User: The target is a bacterial protein, the sulfur carrier subunit of molybdopterin synthase.
Target sequence: MIVEVRYFAVLRERAGLAAESVETAVGTAAELYDELAARHAFDLPRTLLRVAVNEEFADWSHRLSPGDRIVFIPPVAGG
Starting nanobody: QVQLQESGGGLVQAGGSLRLSCAVSGIALSLYIVYWYRQAPGKQRELVAIIFDNGLRLYADSAKGRFTISRDNTKNTVYLQMDNLKPEDTAVYYCNAGRITTHYWGQGTQVTVSS

Backbone model:
């Protein structure tokens, strides 16, 4: 399936791009992050992040649908 | 020197509205992700709303449908419009501007909603 991913902050810097269309066989937001973290060498574990799907906060167990718009939200430093 | 200054807080009756402002100097706010947080007495600080540098907006469940975050880049200011206020919205509200790993905090503005 194809999903749309947007990167912000440290994740955007590490990926070297602000957005990508991702063809993936995984079923959940958690699995998607793990796949993209391996691809882009992200070093932030999911426990430090939040995920949003289609402009709403979601659980990491969220099951992906074709065309989902995924955002990974890095932590607020100093907080 | 970067400064964030919240304003617009105060005492309001339940059902009322307030508009908070976060005026920013020392950085171009359009390059930053801006967060509104709040902290009630005896509670942990909680996220209320985010506006991303590309204009995407996210809201906590407690704020959804009642609060609106917005940005005016010509005034280097972010707003939180709070409608249909409830006593449980009583808190100190903080803005935070973040880019990559750098975050700047304001001093906070008190919002008190009387029943």
């Amino acid at each position: 399936m194809i999903v749309e991913v947007r990167y912000f902050a440290v994740l955007r810097e590490r990926a070297g791009l602000a957005a990508e269309s991702v063809e993936t066989a995984v079923g959940t937001a958690a699995e998607l992050y793990d796949e993209l973290a391996a691809r882009h060498a992200f070093d932030l574990p999911r426990t430090l992040l939040r995920v949003a799907v289609n402009e709403e906060f979601a659980d990491w167990s969220h099951r992906l649908s074709p065309g989902d718009r995924i955002v990974f939200i890095p932590p607020v430093a100093g907080g | 020197q970067v400064q964030l200054q919240e304003s617009g807080g105060g005492l309001v009756q339940a059902g009322g509205s307030l508009r908070l402002s976060c005026a920013v100097s020392g950085i171009a706010l359009s390059l930053y992700i801006v967060y509104w947080y709040r902290q009630a007495p005896g509670k942990q600080r909680e996220l209320v709303a985010i506006i991303f540098d590309n204009g995407l907006r996210l809201y906590a469940d407690s704020a959804k449908g009642r609060f609106t975050i917005s940005r005016d880049n010509t005034k280097n200011t972010v707003y939180l419009q709070m409608d249909n206020l409830k006593p449980e919205d009583t808190a100190v509200y903080y803005c935070n501007a973040g880019r990559i790993t750098t975050h700047y905090w304001g001093q906070g503005t008190q919002v008190t909603v009387s029943s």
Where is the site?

Model: It spans the target's loop at Phe8, the helix bearing Arg12 and Glu13, a strand surface around Ile73, the Glu55 to Phe57 loop and the tail around Val76. Numbering is sequential along each chain, not by an antibody scheme. Every structure and binding outcome here is computed, and none is measured.

User: Mutations are in the nanobody, and each step builds on the incumbent, the best design so far. Is weaker binding predicted for Asp53 to Glu with Leu56 to Val?

Model: Yes, weaker binding is predicted. In CDR2, Asp53 forms a salt bridge with target Arg12, and Leu56 rests against target Glu55. One side chain lengthens and the other shortens, but the variant has no reliable pose to show which matters.

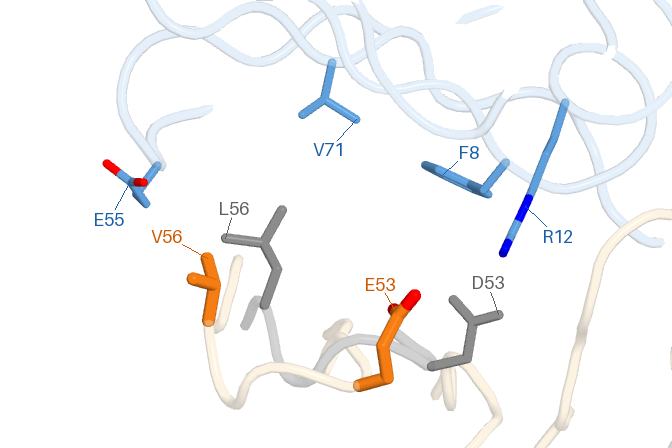
Asp53 to Glu and Leu56 to Val near target Phe8, Arg12 and Glu55, with old side chains gray, new ones orange and target residues blue. Here and below, any dashes link polar atoms that lie close in one sampled model; the description keeps to bonds found in a majority of the models.

User: Is predicted binding worse or better with Tyr35 to His?

Model: Much worse. This CDR1 tyrosine lies against target Val76, and with histidine no dependable complex emerges. A smaller, more polar ring probably suits that hydrophobic neighbor poorly.

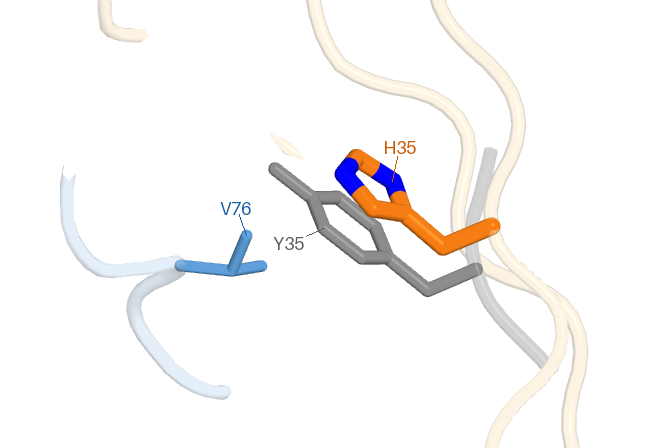
Tyr35 to His beside target Val76.

User: By your best estimate, does Thr101 to Met strengthen, weaken or preserve binding?

Model: Weakens, by this estimate. Thr101, in CDR3, has no consistent target contact to lose, yet methionine leaves the pose uncertain. The contacts don't explain it.

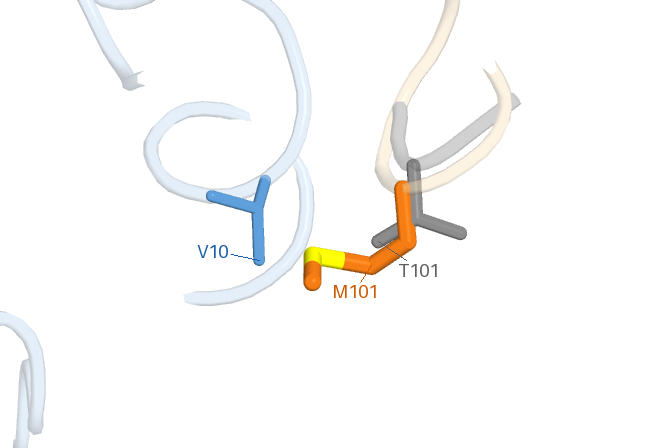
Thr101 to Met near target Val10.

User: Would one expect Arg57 to Tyr with Ile100 to Gly to bind less well than the incumbent?

Model: Yes, weaker binding is expected. Arg57 in CDR2 only grazes target Glu55, while Ile100 in CDR3 leans on target Glu13. Glycine removes that side chain and may loosen the loop, but the variant cannot be placed reliably and either mutation could be responsible.

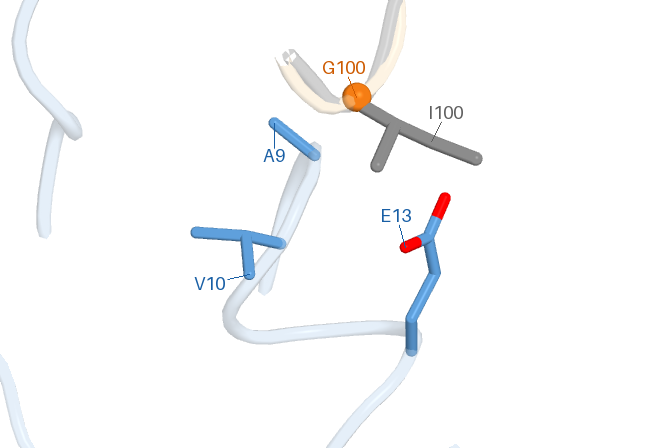
Ile100 to Gly near target Ala9, Val10 and Glu13.

User: Is modelled binding worse or better with Ile33 to Ser?

Model: Far worse. Ile33 in CDR1 sits against the ring of target Phe8, and the serine variant finds no convincing placement. A small hydroxyl side chain presumably cannot replace that hydrophobic cover.

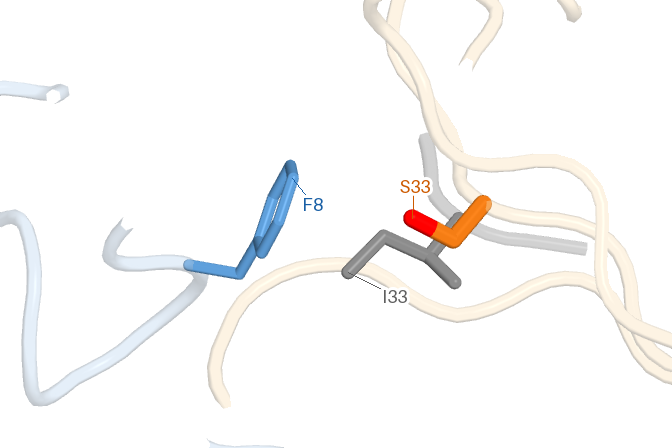
Ile33 to Ser beside target Phe8.

User: What is your estimate for Tyr59 to Ala with Thr101 to Glu?

Model: Binding is roughly preserved, by this estimate, so the incumbent stays. Position 59 in CDR2 skims target Phe57 with either side chain, and Glu101 just reaches target Val10. Both appear peripheral here.

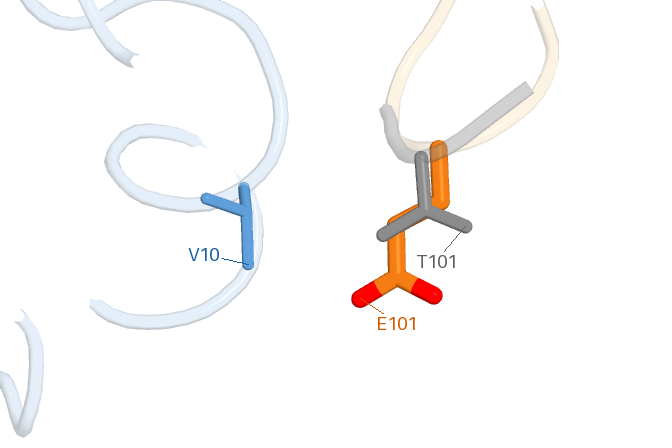
Thr101 to Glu near target Val10.

User: Is weaker binding expected from Tyr59 to Ile with Ile100 to Leu?

Model: No, comparable binding is expected, and neither is kept. Ile59 brushes target Phe57 as tyrosine does. Leu100 trades the contact with target Glu13 for a faint one with Ala9, suggesting that the Glu13 contact is dispensable.

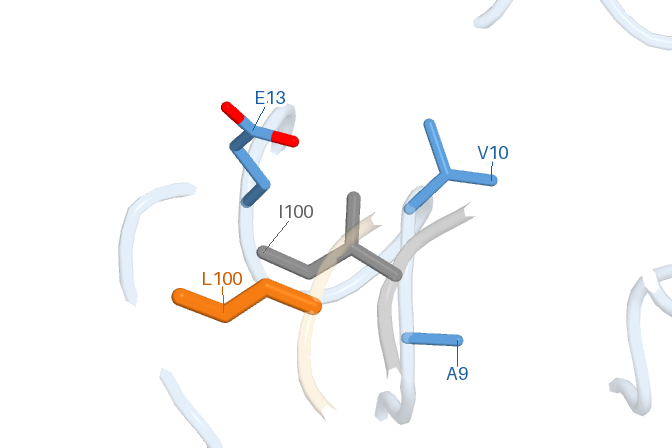
Ile100 to Leu near target Ala9, Val10 and Glu13.

User: Is predicted binding worse or better with Phe52 to Trp plus Leu56 to Ile?

Model: Much worse. Phe52 in CDR2 nestles against target Phe8 and Ile73, with Leu56 against target Glu55. The variant has no trustworthy pose. Tryptophan may be too bulky, or isoleucine's branching near the backbone may fit badly.

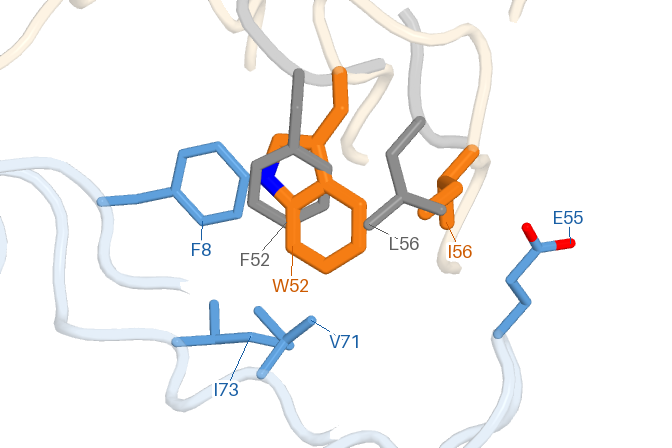
Phe52 to Trp and Leu56 to Ile near target Phe8, Glu55, Val71 and Ile73.

User: Would you estimate that Gly98 to Leu strengthens, weakens or preserves binding?

Model: Strengthens, by this estimate, making this the new incumbent. The CDR3 glycine has no lasting target contact, whereas leucine reaches target Ala9 and Pro74, probably filling a nonpolar gap. The binder's Tyr35 also gains a hydrogen bond to the Pro74 backbone, and its Asn96 meets target Val76.

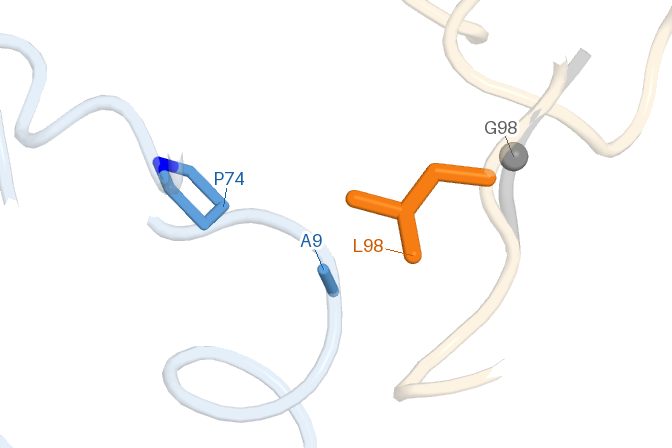
Gly98 to Leu beside target Ala9 and Pro74.

User: Would one expect Tyr35 to Trp with Phe52 to His to bind less well than the Leu98 design?

Model: Yes, much weaker binding is expected. Tyr35 has that backbone bond and its Val76 contact, while Phe52 touches target Phe8, Val71 and Ile73. No credible pose remains. Crowding at 35 and polarity at 52 are both plausible causes.

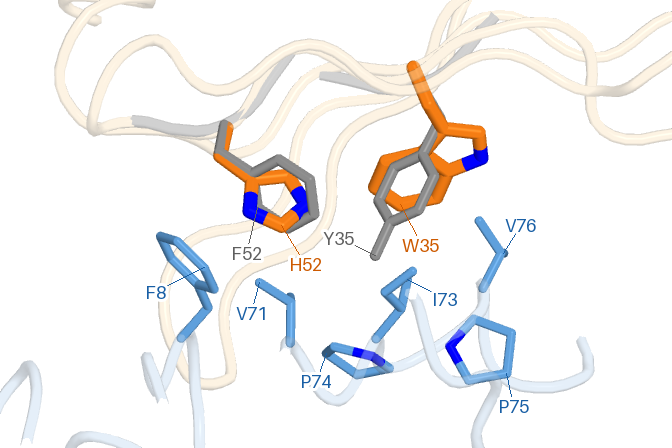
Tyr35 to Trp and Phe52 to His, laid onto the earlier design's pose, near target Phe8, Ile73, Pro74 and Val76.

User: Is computed binding worse or better with Ile33 to Met plus Leu58 to Trp?

Model: Far worse. Ile33 covers target Phe8, and Leu58 in CDR2 fits among target Ala52, Glu55, Phe57 and Ile73. The variant's placement is unresolved. Tryptophan could overfill that space, though the flexible methionine may contribute too.

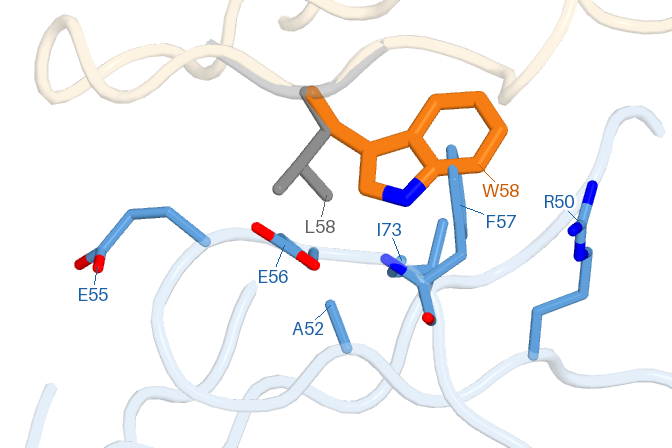
Leu58 to Trp, laid onto the earlier design's pose, near target Ala52, Glu55, Phe57 and Ile73.

User: What is your estimate for Thr101 to Gln?

Model: It roughly preserves predicted binding and is not kept. In this incumbent Thr101 rests on target Val10, and glutamine does likewise, so the extra length seems to add little.

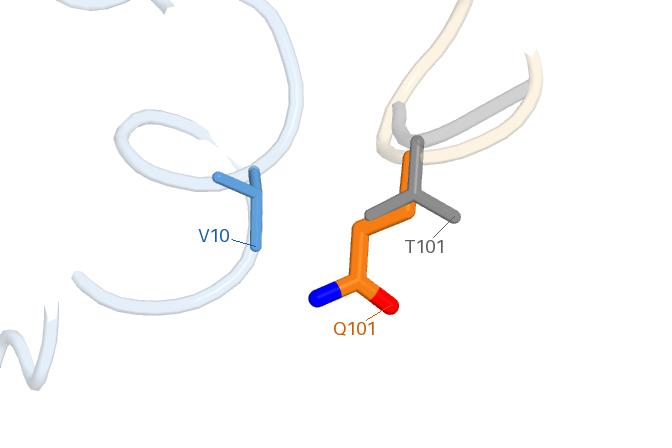
Thr101 to Gln beside target Val10.

User: Is weaker binding predicted for Tyr35 to Ile with Asn54 to Asp?

Model: No, better binding is predicted, and both mutations join the incumbent. Ile35 gives up the bond to target Pro74 but stays against Val76. Asp54 in CDR2 keeps asparagine's contact with target Phe8, and its negative charge adds a salt bridge with Arg6.

Elsewhere, the binder's Leu56 gains Arg6 and Phe8, and Leu98 swaps Ala9 for Val76, while Phe52 loses Val71 and Asn96 loses Val76. The salt bridge is a plausible benefit, but neither mutation is isolated.

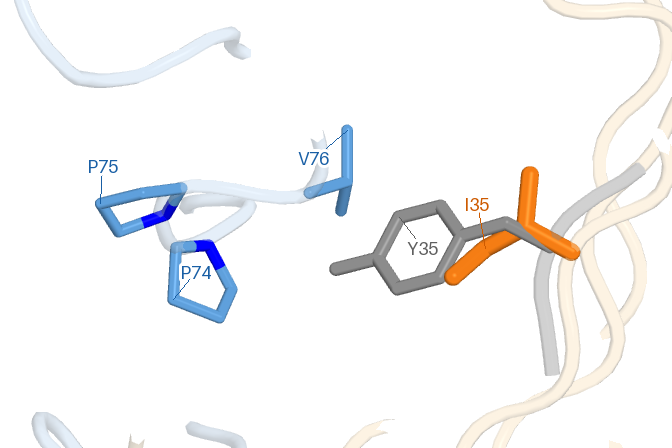
Tyr35 to Ile near target Pro74, Pro75 and Val76.

User: Is predicted binding worse or better with Phe52 to Tyr?

Model: Much worse. Phe52 lies against target Phe8 and Ile73, and one added hydroxyl leaves no reliable pose. This hydrophobic spot seems to tolerate neither extra bulk nor polarity, which also fits the tryptophan and histidine variants.

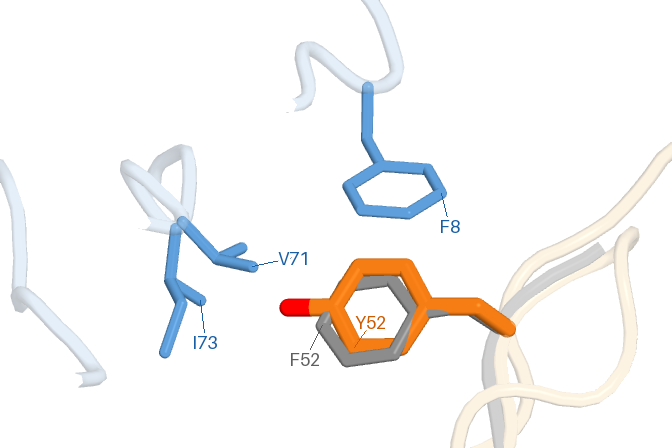
Phe52 to Tyr, laid onto the earlier design's pose, near target Phe8, Val71 and Ile73.

User: By your estimate, does Ile35 to Tyr with Leu56 to Val strengthen, weaken or preserve binding?

Model: Weakens it greatly, by this estimate. Tyr35 regains its bond to the target Pro74 backbone and still meets Val76. But where Leu56 lies against target Arg6 and Phe8, the shorter valine only grazes Arg6.

The binder's Tyr37 also loses a hydrogen bond to the Val76 backbone, Leu98 leaves Val76 and Ile100 leaves Val10. New contacts of Ile50 with target Ile73, Phe52 with Val71 and Leu98 with Pro74 apparently don't compensate. Valine at 56 features in both this setback and the first, which casts suspicion on it without isolating it.

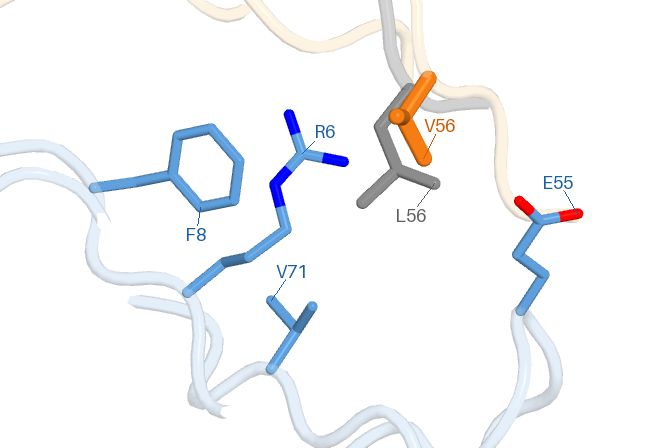
Leu56 to Val near target Arg6, Phe8, Glu55 and Val71.

User: Would one expect Leu29 to Ala with Asp53 to Glu to bind less well than the incumbent?

Model: No, better binding is expected, and both are kept. Position 29 in CDR1 has no steady contact either way. Glu53 gives up the salt bridge with target Arg12, instead lying against Phe8 and hydrogen bonding to the Ala9 backbone, perhaps thanks to its longer reach.

The binder's Ile33 gains target Pro74, Phe52 gains Val71 and Leu58 gains Glu56, while Leu98 loses Val76. Glu53 fares differently in the first step, so its context probably matters, and an indirect effect of Ala29 remains possible.

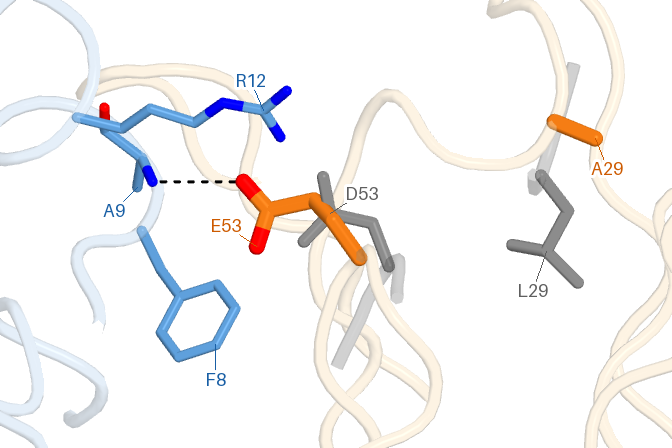
Asp53 to Glu and Leu29 to Ala, with target Phe8, Ala9 and Arg12.

User: Which design is best overall?

Model: This last incumbent, carrying Ala29, Ile35, Glu53, Asp54 and Leu98. It is predicted to bind far better than the start, with a confidently modelled interface.
Final sequence: QVQLQESGGGLVQAGGSLRLSCAVSGIAASLYIVIWYRQAPGKQRELVAIIFEDGLRLYADSAKGRFTISRDNTKNTVYLQMDNLKPEDTAVYYCNALRITTHYWGQGTQVTVSS

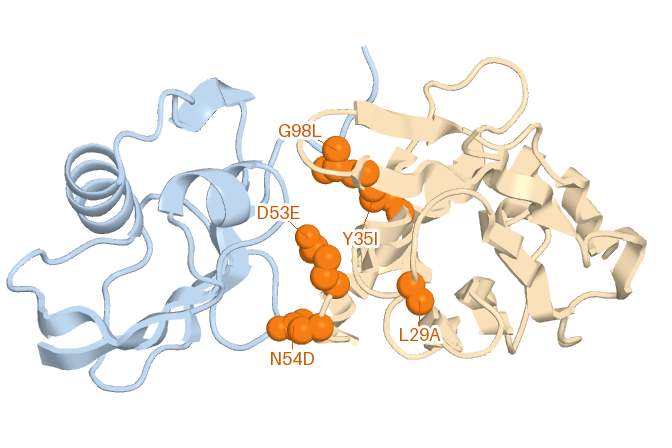
The final complex, with the target pale blue, the binder pale orange and side chains that differ from the start as orange spheres.

User: What does this target want from a binder?

Model: The predictions favor closely fitting hydrophobic side chains: Phe52 against target Phe8, Val71 and Ile73, Leu98 against Ala9 and Pro74, Ile33 near Phe8 and Pro74, and Ile35 against Val76. They also favor keeping Leu56 by target Arg6 and Phe8, and Leu58 by Phe57 and Ile73, though neither is changed alone.

Around that core, the preferred design has acidic residues at 53 and 54, reaching the target's Ala9 backbone and Arg6. Its framework Lys64 pairs with target Glu56, while Tyr37, Ile100 and His103 hydrogen bond to the target backbone.

Position 59 appears tolerant, and 101 accepts glutamine or glutamate but not methionine. The predictions most clearly disfavor tyrosine at 52, serine at 33 and histidine at 35. Paired mutations also caution against other replacements of Phe52, tryptophan at 35 or 58, valine or isoleucine at 56, and glycine at 100.